# Nanobody variants against a Kre9/Knh1-like protein

The target is the yeast cell wall synthesis Kre9/Knh1-like N-terminal domain-containing protein from Omphalotaceae.

Target sequence, possibly a single domain: MYLPSILATLALGASLVASLTLDTPAGNLVAGGSFDIDWQSRANDPTAFTLFLLDANNLPFGLEADFGEVQTSSGSVTVTLPDDLQTKSYVLRAVNSSNVDFVYASSAAFTITAA

Starting nanobody, numbered sequentially: EVQLVESGGGVVQPGGSLRLSCAASGFTLSTSSMYWYRQAAGIERELIASIFYDGKIYYVDSVKGRFTISRDNSENTMYLQMNSLRAEDTGLYYCAAAPKRGTYYRIAYWGQGTLVTVSS

Here is the predicted structure of the unmutated complex.
Amino acid sequence: MYLPSILATLALGASLVASLTLDTPAGNLVAGGSFDIDWQSRANDPTAFTLFLLDANNLPFGLEADFGEVQTSSGSVTVTLPDDLQTKSYVLRAVNSSNVDFVYASSAAFTITAA
Amino acid sequence: EVQLVESGGGVVQPGGSLRLSCAASGFTLSTSSMYWYRQAAGIERELIASIFYDGKIYYVDSVKGRFTISRDNSENTMYLQMNSLRAEDTGLYYCAAAPKRGTYYRIAYWGQGTLVTVSS
């Protein structure tokens, strides 16, 4: 997979296009509830990735949930939030399933309210 | 009743080796994501290594090449082999388990910790 740096754009027409992006959840998310995680992808993005829910104030290791691997072509997955999450700020991350240090995309911070 | 029991901590000289064990009971370790965390005095716990539910392994940069995580499914036990130990590896080492819950894996169980002291 070739994912060129945004700072190192080639004139070959492949590298400046937006890469995988995760939508930031909107609305009133509550622990234990279900919601859809949505993403936008391009043909050269990875075919699969792993979705993490992280504490926004404890990156990169504040893992709150691992939703497992999803197929990029699906564009969406419905998840159930852990029912014991505390009211605080979270982020979603799409990571390489074989190397979780490699982050494909991160949402902006959003709030989940405790149940 | 789920339990995680760490063992193998002790005092060791810099450059030395230790092997930590995390014995699990009350759940199947091989179908969970498993983690090693450490906590130095005055610092929050930090993840150092994991073996995920699908068998993939992760290390933070500070331990890559020195630490090896593994598991023995027949003994329901996870291990951390620690080589080339340094003073900054001193701390309380915890194992943690994240069994599947519905559509996610989330840490639900922690051991009590085993102390590792690296001093000359």
């Amino acid at each position: 997979m070739y994912l060129p740096s945004i700072l190192a754009t080639l004139a070959l027409g492949a590298s400046l296009v937006a890469s995988l992006t995760l939508d930031t959840p909107a609305g009133n998310l509550v622990a234990g509830g279900s919601f859809d995680i949505d993403w936008q992808s391009r043909a050269n993005d990875p075919t699969a990735f792993t979705l993490f829910l992280l504490d926004a104030n404890n990156l990169p290791f504040g893992l709150e949930a691992d939703f497992g691997e999803v197929q990029t072509s699906s564009g969406s997955v419905t998840v159930t939030l852990p029912d014991d999450l505390q009211t605080k700020s979270y982020v979603l991350r799409a990571v390489n399933s074989s190397n979780v240090d490699f982050v494909y995309a991160s949402s902006a911070a959003f709030t989940i309210t405790a149940a | 009743e789920v339990q995680l029991v760490e063992s193998g901590g002790g005092v060791v000289q810099p450059g030395g080796s230790l092997r930590l064990s995390c014995a699990a009971s009350g759940f199947t370790l091989s179908t969970s994501s498993m983690y090693w965390y450490r906590q130095a005095a005055g610092i929050e716990r930090e993840l150092i290594a994991s073996i995920f539910y699908d068998g993939k392994i992760y290390y933070v940069d500070s331990v890559k090449g020195r630490f090896t995580i593994s598991r023995d499914n027949s003994e329901n036990t996870m291990y951390l082999q620690m080589n080339s130990l340094r003073a900054e590896d001193t701390g309380l080492y915890y194992c943690a388990a994240a069994p599947k819950r519905g559509t996610y894996y989330r840490i639900a169980y922690w051991g009590q910790g085993t102390l590792v002291t690296v001093s000359s």

All structures and binding effects described here are computed rather than measured.

## Variant 1

The first variant puts arginine in place of the binder's Tyr104, in CDR3. It is predicted to bind far more weakly than the starting design, which remains the incumbent, or best design so far.

The tyrosine rests against target Phe67, Thr80 and Pro82, whereas the arginine variant cannot be placed reliably on the target. A flexible, charged side chain probably suits this largely nonpolar patch less well than a ring does.

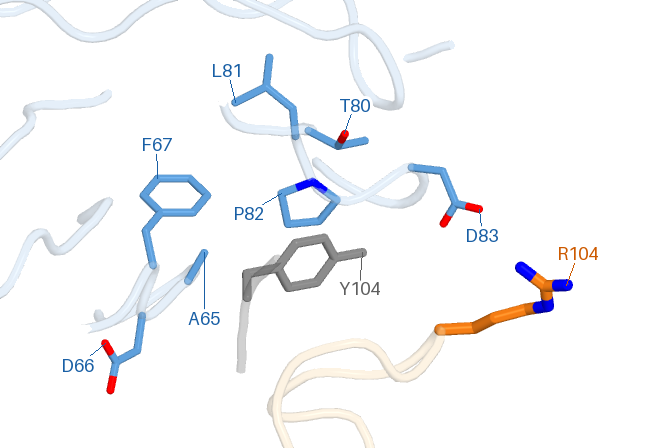
Arginine in place of Tyr104, overlaid on the earlier pose, with the old side chain gray, the new one orange and target residues including Phe67, Thr80 and Pro82 blue. Only one of the repeated predictions is pictured each time, with dashes for its possible hydrogen bonds; the discussion ignores those that don't recur across predictions.

## Variant 2

For asparagine in place of Tyr53 in CDR2 and arginine in place of Thr103 in CDR3, the model expects binding to fall sharply.

In the incumbent, Tyr53 grazes target Asp66, Gly68 and Glu69, while Thr103 brushes target Asp66, Phe67, Val79 and Thr80. Light as these contacts are, the variant has no dependable binding geometry. Either mutation could be responsible, and neither is kept.

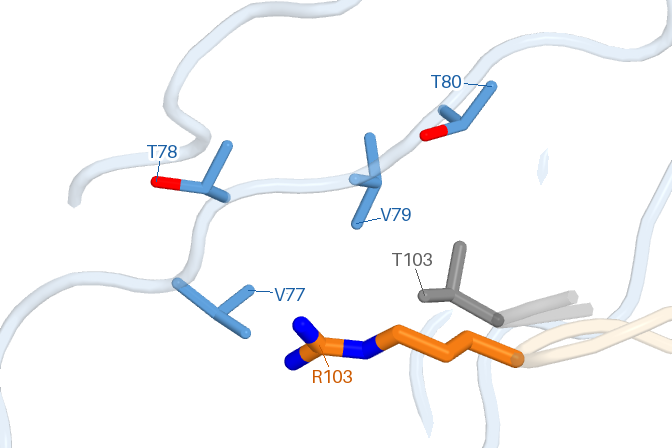
Arginine in place of Thr103, beside target residues Val77 to Thr80.

## Variant 3

The variant with valine in place of Tyr53 greatly underperforms the incumbent in predicted binding.

Valine makes no lasting contact with the target, and the neighboring binder residue, Phe52, loses its packing against the target's own Phe52. Tyr53 may therefore help to position the aromatic ring next to it, beyond its own faint contacts. The tyrosine stays.

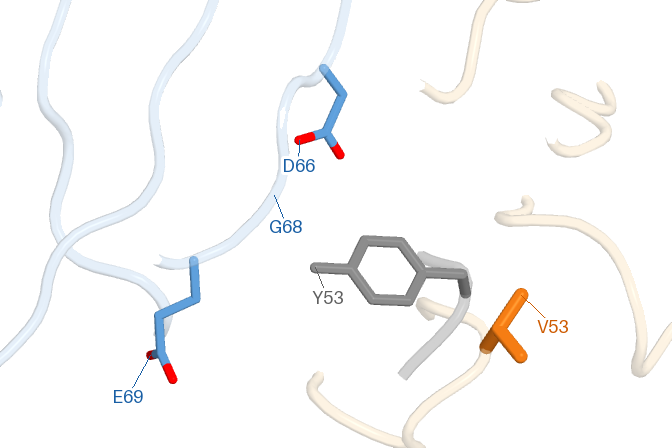
Valine in place of Tyr53, with target Asp66, Gly68 and Glu69.

## Variant 4

With tryptophan in place of Tyr105 in CDR3, the binder is expected to hold the target more tightly. This variant becomes the incumbent.

Both residues form a backbone-to-backbone hydrogen bond with target Asp66, but tryptophan also packs against that residue. Its broader ring system plausibly covers more of the target strand and shelters the bond from water.

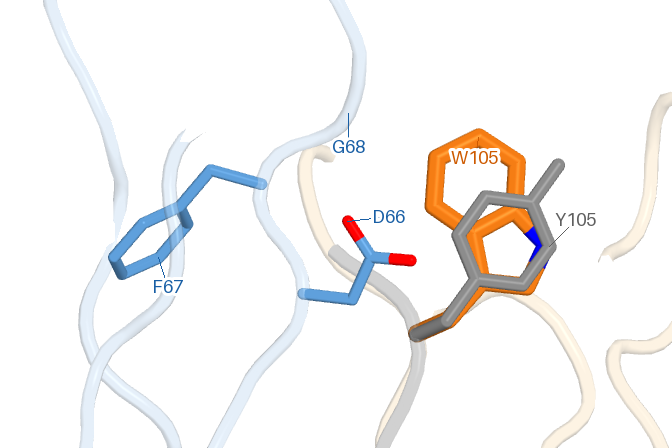
Tryptophan in place of Tyr105, with target Asp66, Phe67 and Gly68.

## Variant 5

Where phenylalanine stands in place of Leu29 in CDR1 and tyrosine in place of Trp105, predicted affinity drops.

Neither residue at binder position 29 engages the target steadily. Tyrosine at 105 keeps the backbone bond to target Asp66 but gives up the packing. Undoing the previous gain is the likely cause, and the incumbent stands.

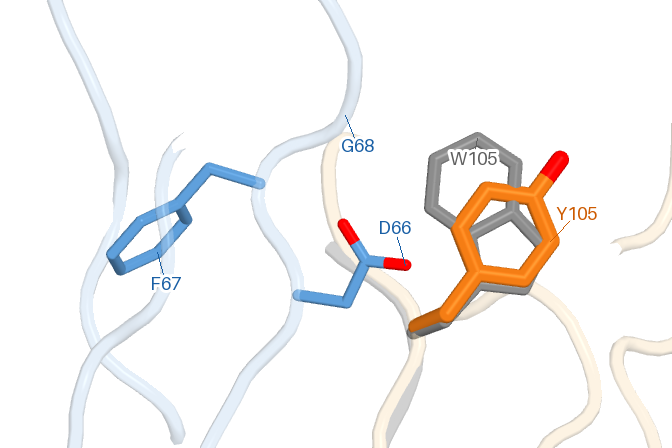
Tyrosine in place of Trp105, with target Asp66, Phe67 and Gly68.

## Variant 6

Phenylalanine is evaluated in place of Trp105. This binder is predicted to bind much more weakly than the incumbent.

Again the backbone bond to target Asp66 survives and the packing disappears, so an aromatic ring alone seems insufficient. The contacts do not explain why the loss is so large. Trp105 is retained.

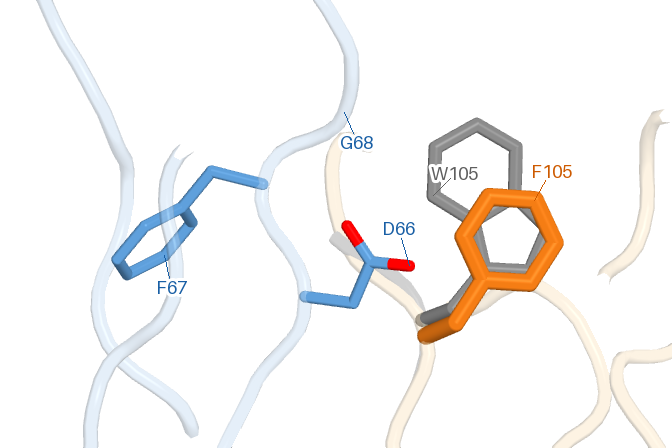
Phenylalanine in place of Trp105, with target Asp66, Phe67 and Gly68.

## Variant 7

For asparagine in place of both Asp54 and Lys56 in CDR2, the model expects binding to rise. Both mutations pass into the new incumbent.

Asp54 has no stable contact, whereas Asn54 just reaches target Ser97. Lys56 lies against that serine, but Asn56 hydrogen-bonds to its backbone and packs against target Ser98. A short, neutral amide appears well matched to this polar loop, although the two mutations' contributions cannot be separated.

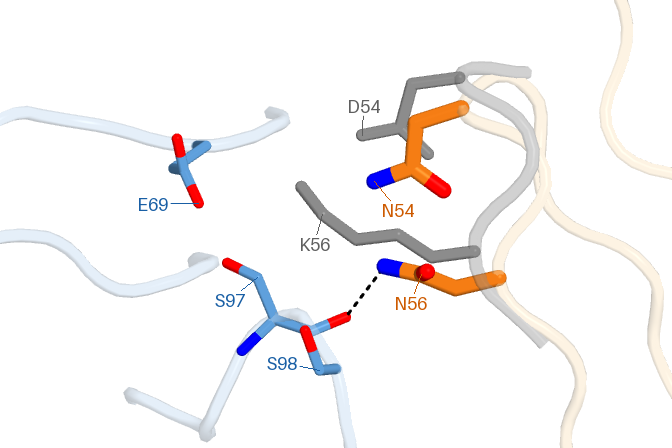
Asparagines in place of Asp54 and Lys56, with target Glu69, Ser97 and Ser98.

## Variant 8

The variant with isoleucine in place of Tyr35 in CDR1 and tyrosine in place of Thr103 underperforms the incumbent in computed binding.

Tyr35 leans on target Leu63, a contact the shorter isoleucine does not maintain. Tyr103 still skims target Asp66 and Phe67 but loses threonine's light contact with target Val79 and Thr80. Either loss may matter, and both mutations are dropped.

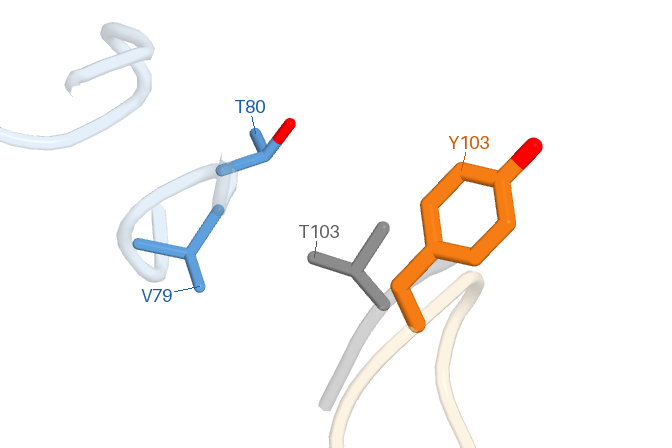
Tyrosine in place of Thr103, with target Val79 and Thr80.

## Variant 9

With phenylalanine in place of Leu29 as its only mutation, the binder is expected to bind about as tightly as the incumbent.

Neither side chain makes a persistent target contact, which fits a neutral exchange of hydrophobic residues. The incumbent keeps leucine. The result also supports attributing the decline in variant 5 to the loss of Trp105.

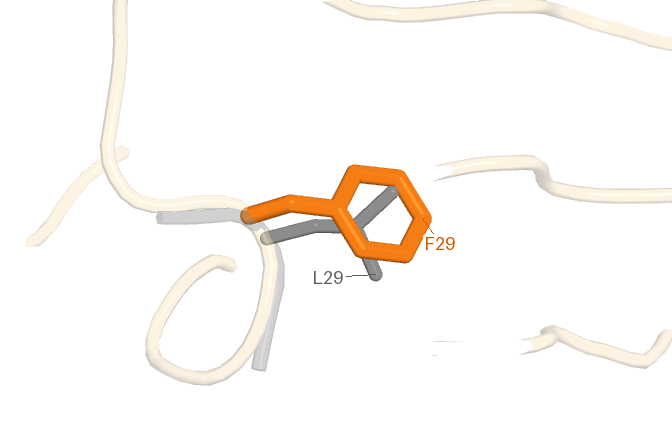
Phenylalanine in place of Leu29, with no target residue near enough to draw.

## Variant 10

Where isoleucine is put in place of Tyr58 in CDR2, modelled affinity falls steeply.

Both side chains pack against target Val100 and Asp101, so the contacts offer no direct explanation. A flat aromatic ring may fit this loop better than a branched aliphatic group. The incumbent is unchanged.

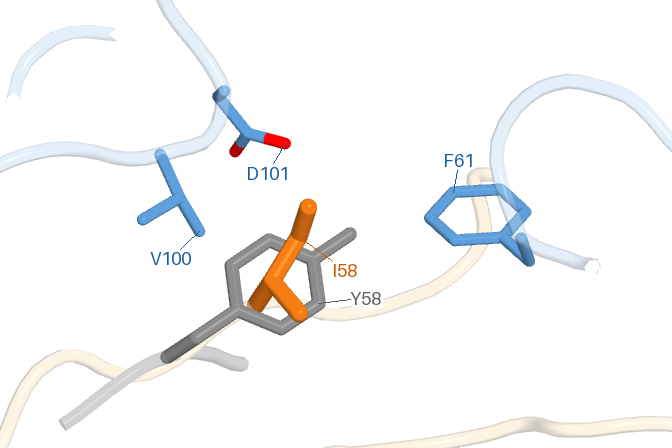
Isoleucine in place of Tyr58, with target Phe61, Val100 and Asp101.

## Variant 11

This variant combines leucine in place of Tyr35 with valine in place of Tyr58. It is predicted to bind far more weakly than the incumbent.

Leu35 loses the contact with target Leu63, and Val58 meets target Val100 but no longer Asp101. The salt bridge from the binder's framework Lys64 to target Asp101 also disappears. Smaller side chains seem to leave both sites underfilled, though neither mutation is isolated here. Both tyrosines stay.

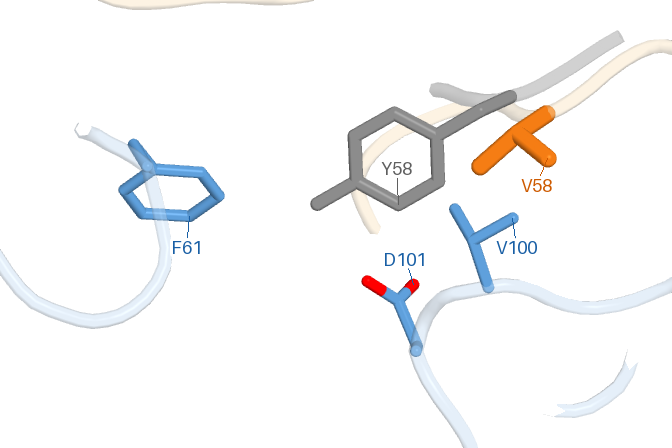
Valine in place of Tyr58, with target Phe61, Val100 and Asp101.

## Variant 12

For tyrosine in place of Asn56 and leucine in place of Tyr104, the model expects binding to fall greatly.

No trustworthy complex emerges, so the new contacts are unknown. The mutations remove both the amide that bonds to target Ser97 and the ring that rests on target Phe67 and Pro82. The result agrees with variant 1 on the value of Tyr104 without proving it, and the incumbent stands.

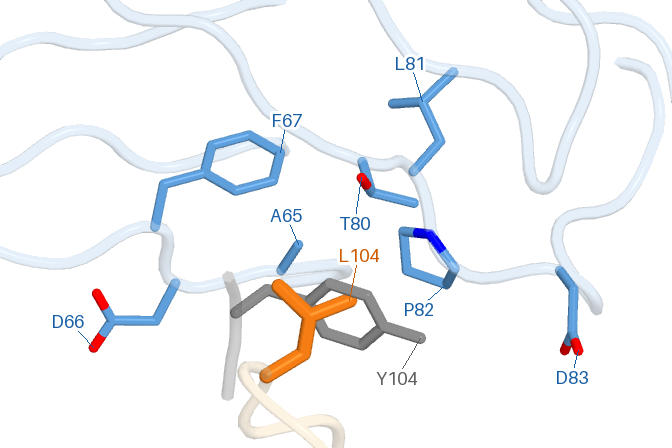
Leucine in place of Tyr104, with target residues including Phe67, Thr80 and Pro82.

## Variant 13

The variant with methionine in place of Tyr58 and lysine in place of Trp105 falls far short of the incumbent in predicted binding.

Its position on the target is uncertain. Flexible chains replace two rigid rings, one packed against target Val100 and Asp101 and the other against target Asp66, which may deprive the binder of two anchors at once. Neither mutation is kept.

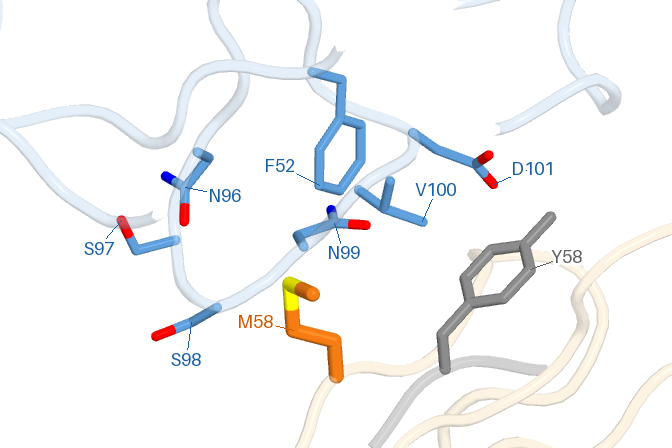
Methionine in place of Tyr58, with target Phe52 and target residues Asn96 to Asp101.

## Variant 14

With alanine in place of Tyr53 and leucine in place of Trp105, the binder is expected to hold the target much less tightly.

Leucine preserves both the backbone bond and the packing at target Asp66, but alanine loses the faint contacts with target Asp66, Gly68 and Glu69. The binder shifts, and its Arg106 gains packing against target Asp84. Variant 3 suggests that losing Tyr53 could suffice to explain the decline, though leucine may contribute. The incumbent is retained.

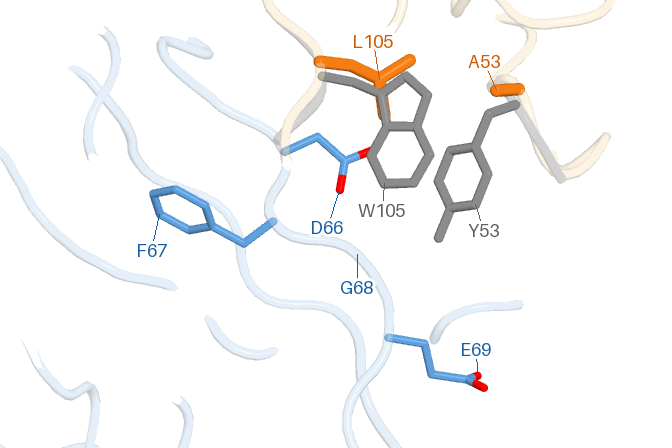
Leucine in place of Trp105 and alanine in place of Tyr53, with target residues Asp66 to Glu69.

## Variant 15

Where serine stands in place of Trp105 and histidine in place of Arg106 in CDR3, computed affinity plunges.

In the incumbent, Arg106 forms salt bridges with target Glu64 and Asp84, hydrogen-bonds to the Glu64 backbone and lies against target Pro82. Histidine, shorter and mostly uncharged, is unlikely to do the same, and serine lacks tryptophan's packing surface. These remain inferences, since the variant has no reliable bound structure. It is set aside.

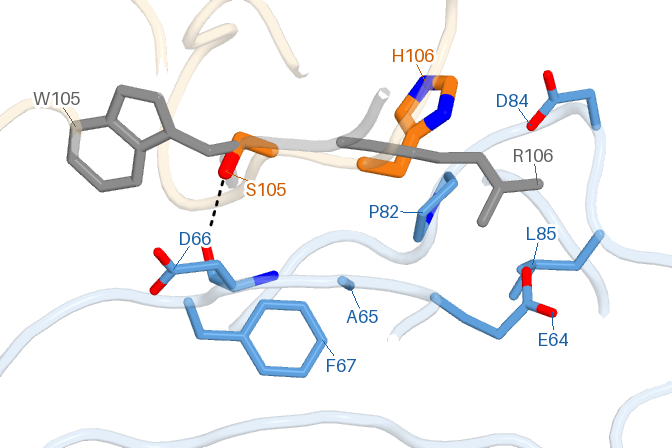
Histidine in place of Arg106 and serine in place of Trp105, with target residues including Glu64, Asp66, Pro82 and Asp84.

## Variant 16

Phenylalanine in place of Leu29 is evaluated together with tryptophan in place of Tyr58. This binder is predicted to bind more strongly than the incumbent, and both mutations are carried forward.

Tyr58 packs against target Val100 and Asp101. Trp58 keeps the Val100 contact, reaches target Phe61 and forms a hydrogen bond to Asp101. Its indole offers a broad nonpolar face and an NH donor, which suit hydrophobic residues beside an acid. Because Phe29 alone makes little difference in variant 9, tryptophan probably supplies the gain.

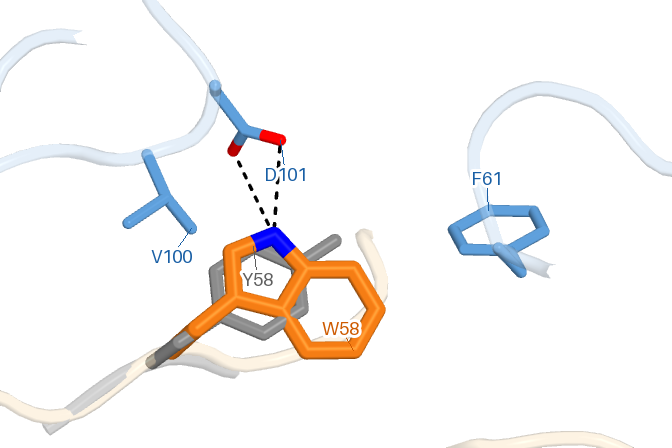
Tryptophan in place of Tyr58, with target Phe61, Val100 and Asp101.

## What the target wants from a binder

Variant 16 is the best design overall, with a confidently modelled interface and far better predicted binding than the start. Its mutated residues are Phe29, Asn54, Asn56, Trp58 and Trp105.

Final sequence: EVQLVESGGGVVQPGGSLRLSCAASGFTFSTSSMYWYRQAAGIERELIASIFYNGNIWYVDSVKGRFTISRDNSENTMYLQMNSLRAEDTGLYYCAAAPKRGTYWRIAYWGQGTLVTVSS

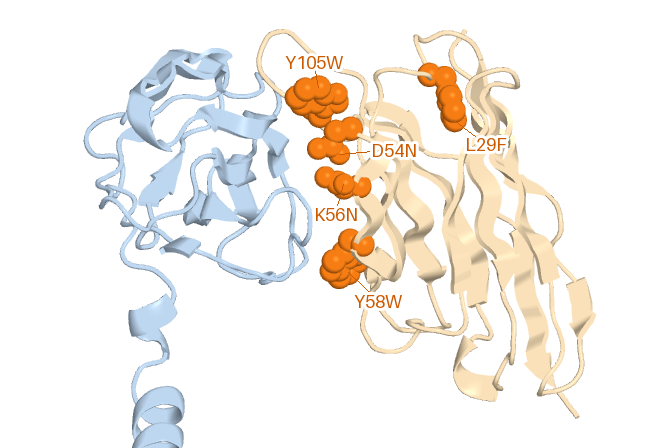
The final complex, with the target pale blue, the binder pale orange and the side chains that differ from the start as orange spheres.

In CDR3, the predictions favor tyrosine at 104 against target Phe67 and Pro82, tryptophan at 105 over target Asp66, and arginine at 106 between target Glu64 and Asp84. Beside them, the binder's Thr103 hydrogen-bonds to the backbone of target Thr80 in the final model.

In CDR2, they favor tyrosine at 53, the asparagine pair at 54 and 56 near target Ser97, and tryptophan at 58 against target Phe61, Val100 and Asp101. In CDR1, Tyr35 covers target Leu63, while position 29 accepts leucine or phenylalanine. The evidence for binder positions 35, 54, 56, 103 and 106 comes only from paired mutations. The binder's Phe52, Val60 and Lys64 add packing and a salt bridge, but are untested.

The predictions argue against replacing interface rings with smaller, aliphatic or charged side chains, even where the ring makes only light contact or its replacement meets the same target residues.